Side-chain edits in a minibinder against an XpsR family regulator

The target was an XpsR family transcriptional regulator from Cupriavidus.

Target sequence: MERWQSHQKIARIMSAARAQVFKTAVGEQDWKHYFDHHLYAPHGAEFKLSLFPLPARLVNQTAWSKAFRGQPELLPRQRYLDLCRGGRRFAFIDAIRRRWKPKVVICLGERHTDDFVQAFDLANARATDHVLQPADQPKSLRVLERDGTTWLICPALAGPAGLMSDVLLDAMGQYLTRWLRPDDFRGHSADAEEPIARRPCVMASVDR

Starting binder sequence: MIDFDFLSPKDQQEVFELLDQFDITSSKKKKEELIDKILEELKKKKNSAFKNILKKILEFFEEDE

All structures and effects on binding described here were computed, and none was measured by experiment.

The first trial made the edits D5E, F22P and I24T, which in the model left the binder far worse at binding the target. Binder Phe22 had rested against target Arg208 and hydrogen-bonded through its backbone to Arg3, while binder Ile24 lay against target Tyr40, Phe47 and Lys48. The binder's Asp5 had no steady partner. The variant could not be placed reliably on the target, perhaps because proline distorted the first helix or threonine was too polar for an aromatic patch. The starting design remained the incumbent.

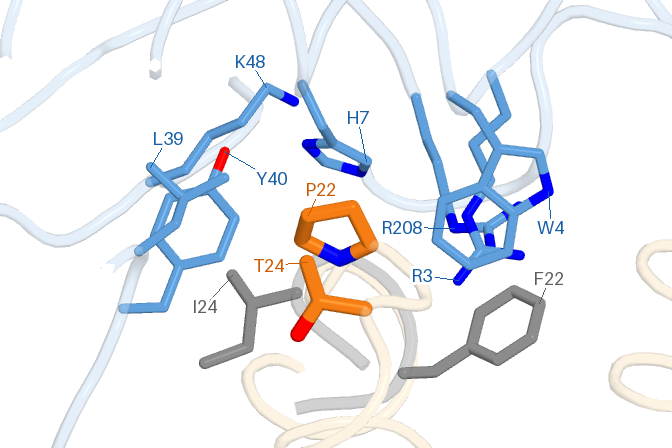
F22P and I24T laid onto the earlier pose, with old side chains gray, new ones orange and target residues, including Arg3, Tyr40 and Arg208, blue. Only one of the repeated predictions is pictured each time, with dashes for its possible hydrogen bonds; a bond that most other predictions lack is treated as absent in the text.

With F16R and D20E in the second trial, predicted binding went down sharply. On the binder's first helix, Phe16 had covered target Arg88, Arg89 and Phe92, and binder Asp20 had formed a salt bridge with target Arg89. No dependable complex emerged. An arginine would plausibly be repelled by this basic patch, though the longer reach of glutamate may also have mattered.

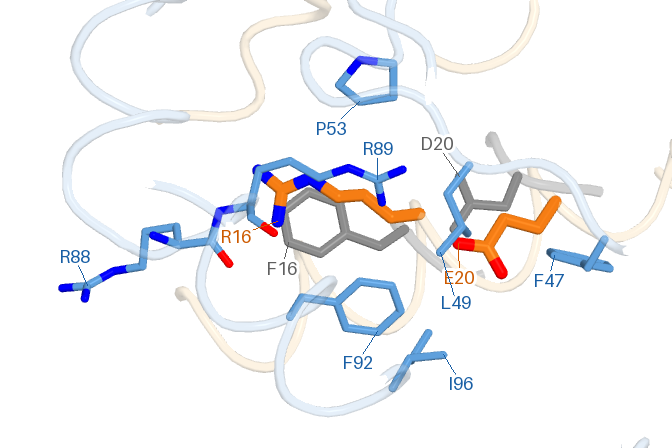
F16R and D20E overlaid on the earlier pose, near target Arg88, Arg89 and Phe92.

The third variant, carrying D23H and K56Y, was greatly improved in predicted binding. Binder Asp23 had formed salt bridges with target Lys48 and Arg208. Histidine instead settled against target Ser50, Pro53 and Asp207, hydrogen-bonding to Asp207 and the Pro53 backbone. On the binder's third helix, Lys56 had touched target Phe68 and bonded to the Ala67 backbone. Tyrosine spread across target Pro55, Arg57, Trp64, Ala67 and Phe68 and bonded to the Pro55 backbone. Both rings may have fitted the surface more closely, but their contributions could not be separated. This variant became the incumbent.

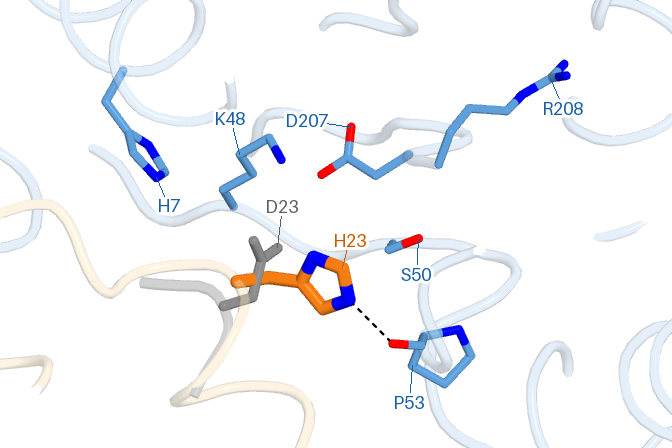
D23H among target Lys48, Ser50, Pro53, Asp207 and Arg208.

In the fourth trial, F22G and H23E appeared to leave the modelled binder much worse at binding. The incumbent's Phe22 had lain against target Arg3 and Pro55, and its His23 against target Pro53 and Asp207. Without these rings the model found no convincing arrangement. Glycine may have loosened the helix end, and glutamate may have been unwelcome beside the target's aspartate.

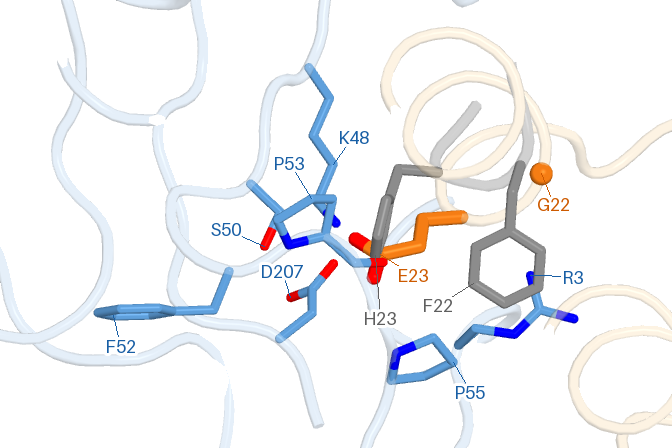
F22G and H23E on the earlier pose, with target Arg3, Pro53, Pro55 and Asp207.

The fifth trial combined F4N, F22E and I53F, and computed binding fell steeply. Binder Phe4, in the opening loop, had touched target Leu83, whereas binder Ile53 had only grazed target Leu54 and Phe68. The variant's position was uncertain. Putting polar groups in place of binder Phe4 and Phe22 probably cost nonpolar contact, although the added bulk at position 53 could have contributed.

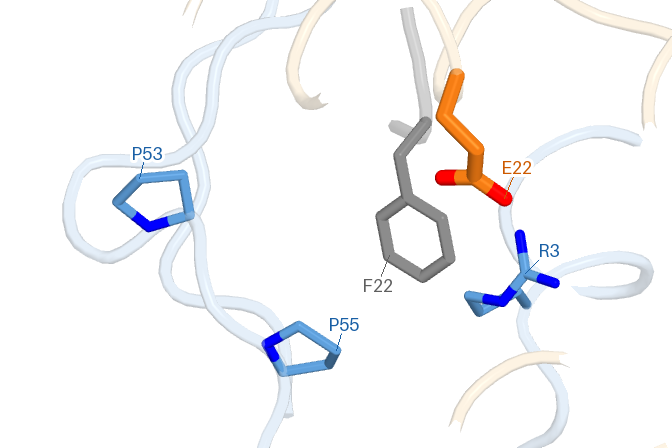
F22E superimposed on the earlier pose beside target Arg3, Pro53 and Pro55.

The sixth variant, with F4E, F6M and E59F, was severely impaired in predicted binding. Binder Phe4 and Phe6 had met target Leu83 and the Glu73–Leu74 stretch respectively, and binder Glu59 had paired with target Arg57. No reliable pose remained. A charge facing leucine, a lost ring and a forfeited salt bridge were all possible causes.

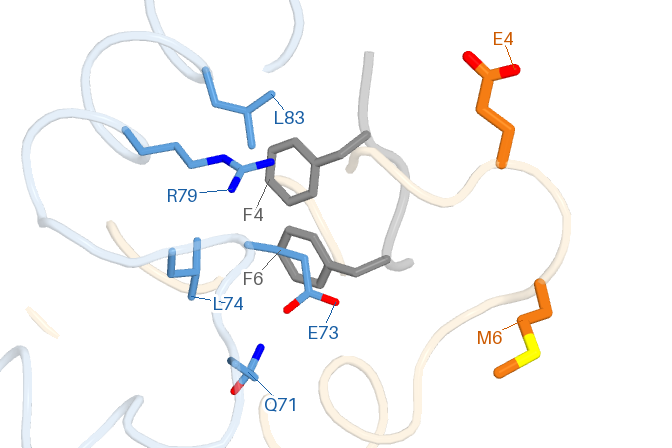
F4E and F6M on the earlier pose, near target Glu73, Leu74 and Leu83.

In the model, the seventh trial's D20Y and A49Q made the binder far poorer at binding. Binder Asp20 had sat against target Leu49 while pairing with Arg89, and binder Ala49, on the third helix, had touched target Gln71. The variant could not be docked with confidence. Tyrosine cannot supply the salt bridge, and either larger side chain might have crowded its site.

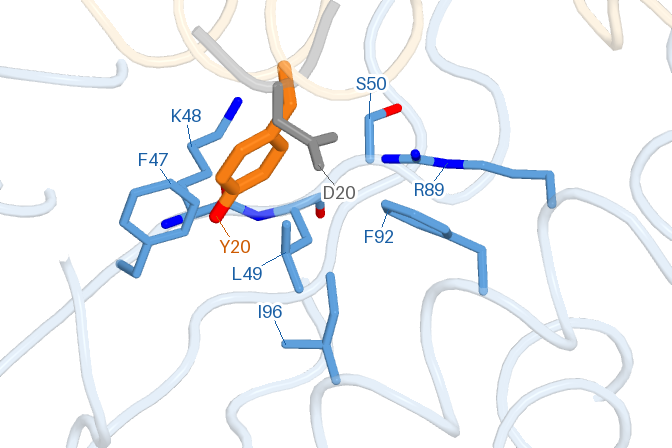
D20Y laid onto the earlier pose, with target Phe47, Leu49 and Arg89.

With I2S, S26N and Y56T in the eighth trial, predicted binding went up. Binder Ile2 had lacked a steady partner, but serine hydrogen-bonded to the backbone of target Gly86, and its own backbone bonded to that of Gly87. In the loop after the binder's first helix, Asn26 kept serine's contacts with target His7 and Tyr40, and also reached Phe35 and bonded to its backbone. Binder Thr56 retained only target Phe68 from tyrosine's broad footprint, and binder Glu59 lost its salt bridge to target Arg57.

The new hydrogen bonds may have outweighed these losses, since small polar side chains suit exposed backbone. No edit could be credited alone, but the tyrosine was evidently dispensable in this combination. All three edits passed into the new incumbent.

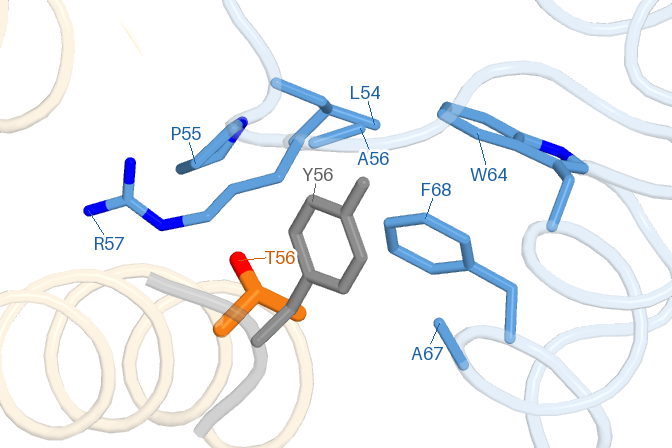
Y56T beside target Pro55, Arg57, Trp64, Ala67 and Phe68.

The ninth variant, bearing E17M, F22G and I24A, was heavily impaired in computed binding. Binder Glu17 had only brushed target Phe92, whereas methionine lay against it and Ile196. Binder Gly22, however, kept just the backbone bond to target Arg3, and binder Ala24 still touched target Tyr40 and Phe47 but no longer Lys48. Trimming these large side chains seemingly cost more than any benefit from methionine.

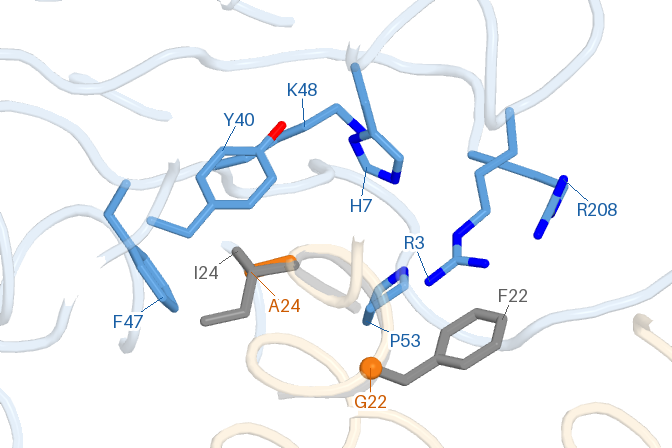
F22G and I24A with target Arg3, Tyr40, Phe47 and Lys48.

In the tenth trial, S2Y and N26Y left the binder far worse at binding in the model. Binder Tyr2 found no steady partner, and binder Tyr26 left the target's His7, Phe35 and Tyr40 to hydrogen-bond with Gln71 as the whole pose shifted. The bonds to target backbone vanished at both positions, suggesting that tyrosine was too long to stand in for the small polar residues.

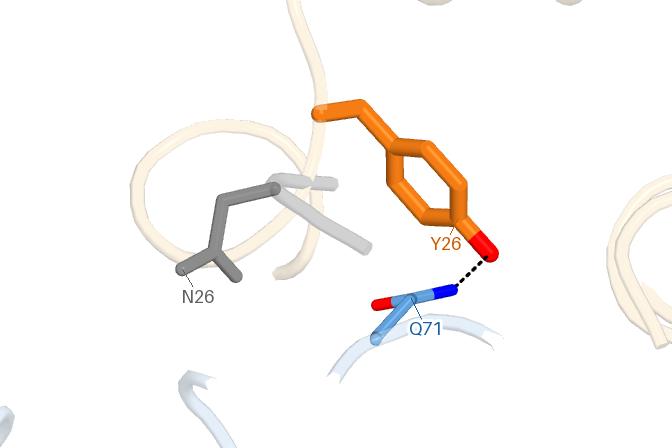
N26Y and target Gln71, with the old binder laid onto the new pose.

The eleventh trial paired P9E with F22G, and expected binding dropped a long way. Binder Pro9, early in the first helix, had rested on target Arg88, which glutamate hardly reached despite its complementary charge. Binder Gly22 lost the hold that phenylalanine had on target Arg3 and Pro55. A new bond from binder Thr56 to the backbone of target Ala67 did not compensate. The missing ring was again a likely cause, though not an isolated one.

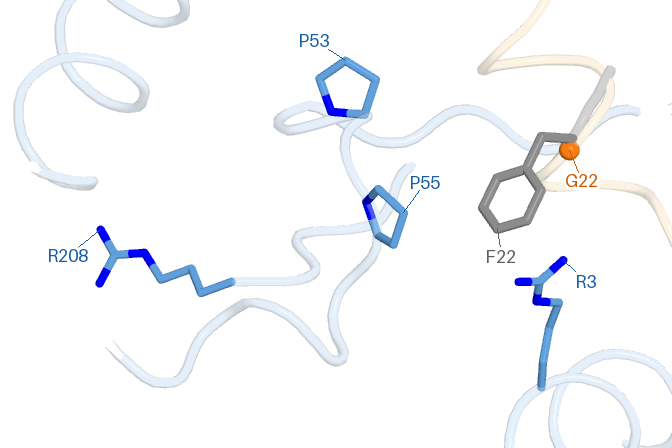
F22G near target Arg3, Pro53, Pro55 and Arg208.

In predicted binding, the twelfth variant, with E17M, I24A and F60L, was greatly impaired. Binder Phe60, on the third helix, had contacted target Arg3, Pro55, Ala56 and Arg57, with a backbone hydrogen bond to Arg57. Leucine touched only target Pro55 and Leu58. Binder Ala24 again fell short of target Lys48, while binder Met17 reached target Pro195 and Ile196. The smaller residues at binder positions 24 and 60 probably filled their sites less well, even though both were hydrophobic.

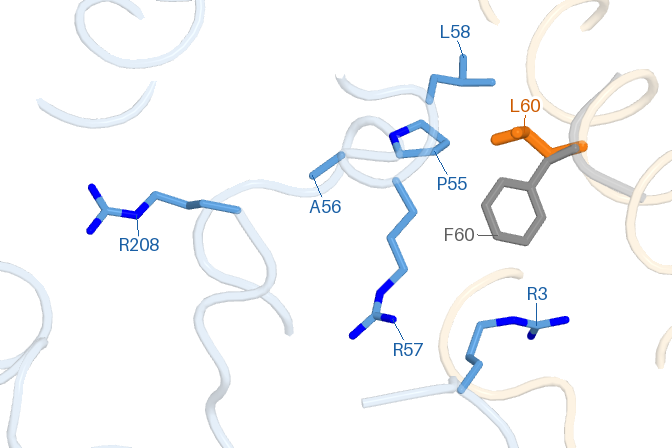
F60L with target Arg3, Pro55, Ala56, Arg57 and Leu58.

The thirteenth trial's F6H and N26F appeared, in the model, to make the binder much worse at binding. Binder Phe6 had lain on target Glu73 and Leu74, and binder Asn26 had bonded to the backbone of target Phe35. No trustworthy complex was obtained. Histidine may have been too polar for the first site, while phenylalanine could not reproduce asparagine's hydrogen bond at the second.

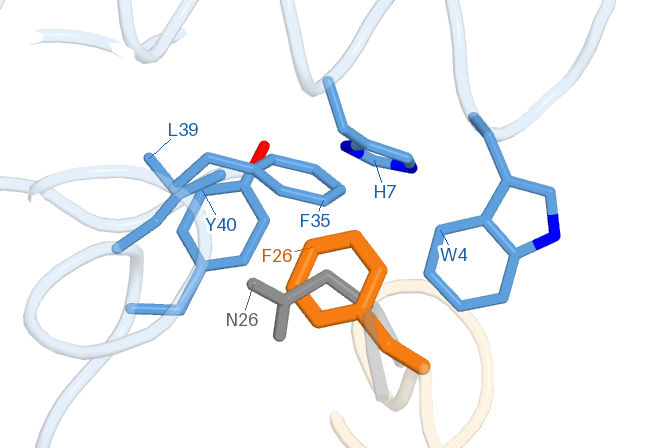
N26F among target His7, Phe35, Leu39 and Tyr40.

With D5M, P9E and I24A in the fourteenth trial, modelled binding went far down. Binder Asp5 had no steady contact to lose, so suspicion fell on binder Pro9, against target Arg88, and binder Ile24, against target Tyr40, Phe47 and Lys48. Both P9E and I24A had featured in earlier losses, but without a secure pose the contacts could not settle the cause.

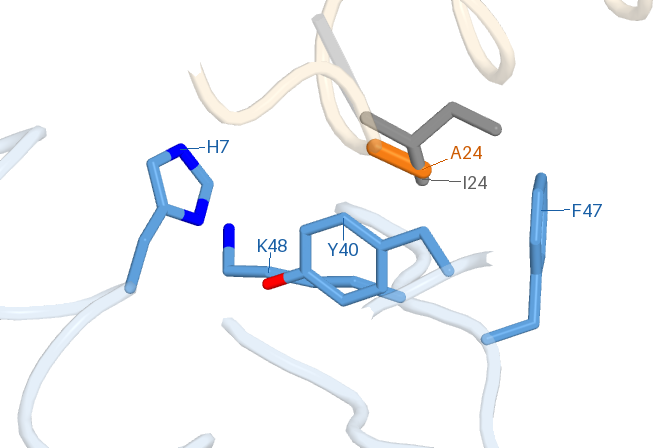
I24A beside target His7, Tyr40, Phe47 and Lys48.

The fifteenth variant, carrying F6K and H23A, was strongly impaired in predicted binding. Binder Lys6 gave up the contacts with target Glu73 and Leu74. Binder His23 had fitted against target Ser50, Pro53 and Arg208, whereas alanine merely skimmed that region and lost the bond to the Pro53 backbone. The binder shifted, and its Asp5 gained a salt bridge with target Arg88, apparently a poor exchange for the missing rings.

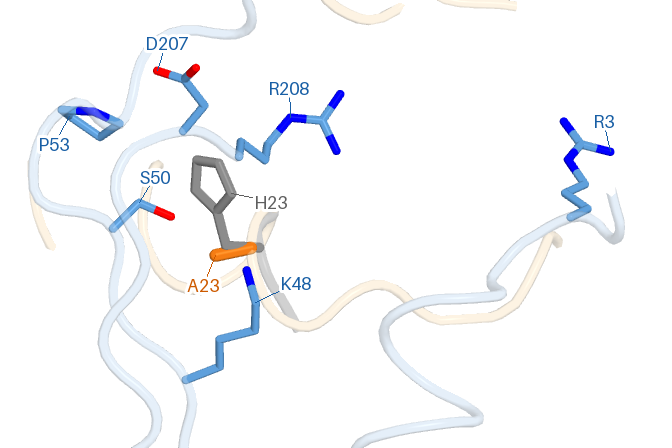
H23A with target Lys48, Ser50, Pro53 and Arg208.

In the sixteenth trial, F4Y and D20K left the binder far less able to bind, according to the model. Binder Phe4 had nestled against target Tyr80, Leu83 and Cys84, and binder Asp20 had still paired with target Arg89. The variant had no well-defined placement. Lysine probably turned attraction into repulsion, though the added hydroxyl at binder position 4 might also have interfered. The incumbent stood.

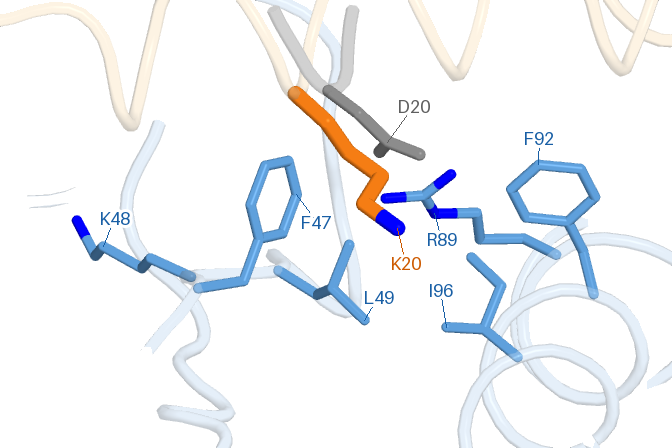
D20K overlaid on the earlier pose, near target Lys48, Leu49 and Arg89.

The best design overall came from the eighth trial. It differed from the start by I2S, D23H, S26N and K56T and was predicted to bind far better, with a confidently modelled interface.

Final binder sequence: MSDFDFLSPKDQQEVFELLDQFHITNSKKKKEELIDKILEELKKKKNSAFKNILKTILEFFEEDE

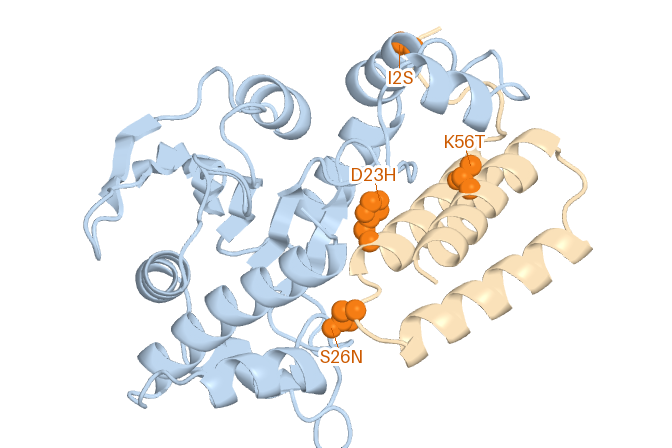
The whole final complex, with the target pale blue, the binder pale orange and the side chains that differ from the start as orange spheres.

The predictions favored a binder with large nonpolar side chains spread along the interface. These were Phe4 and Phe6 against target Leu83 and Leu74, binder Phe16 against target Arg88, Arg89 and Phe92, binder Phe22 and Phe60 around target Arg3 and Pro55, and binder Ile24 against target Tyr40 and Phe47. Among polar residues, they favored binder Asp20 opposite target Arg89, and binder Ser2, His23 and Asn26 bonding to the target backbone at Gly86, Pro53 and Phe35 respectively. Threonine sufficed at binder position 56.

They disfavored shrinking the binder's nonpolar anchors or making them polar, placing proline or glycine at its position 22, bringing positive charge toward target Arg88 and Arg89, and putting bulky rings at binder positions 2 and 26. Because every trial changed several residues together, each of these preferences remained an inference from combined edits.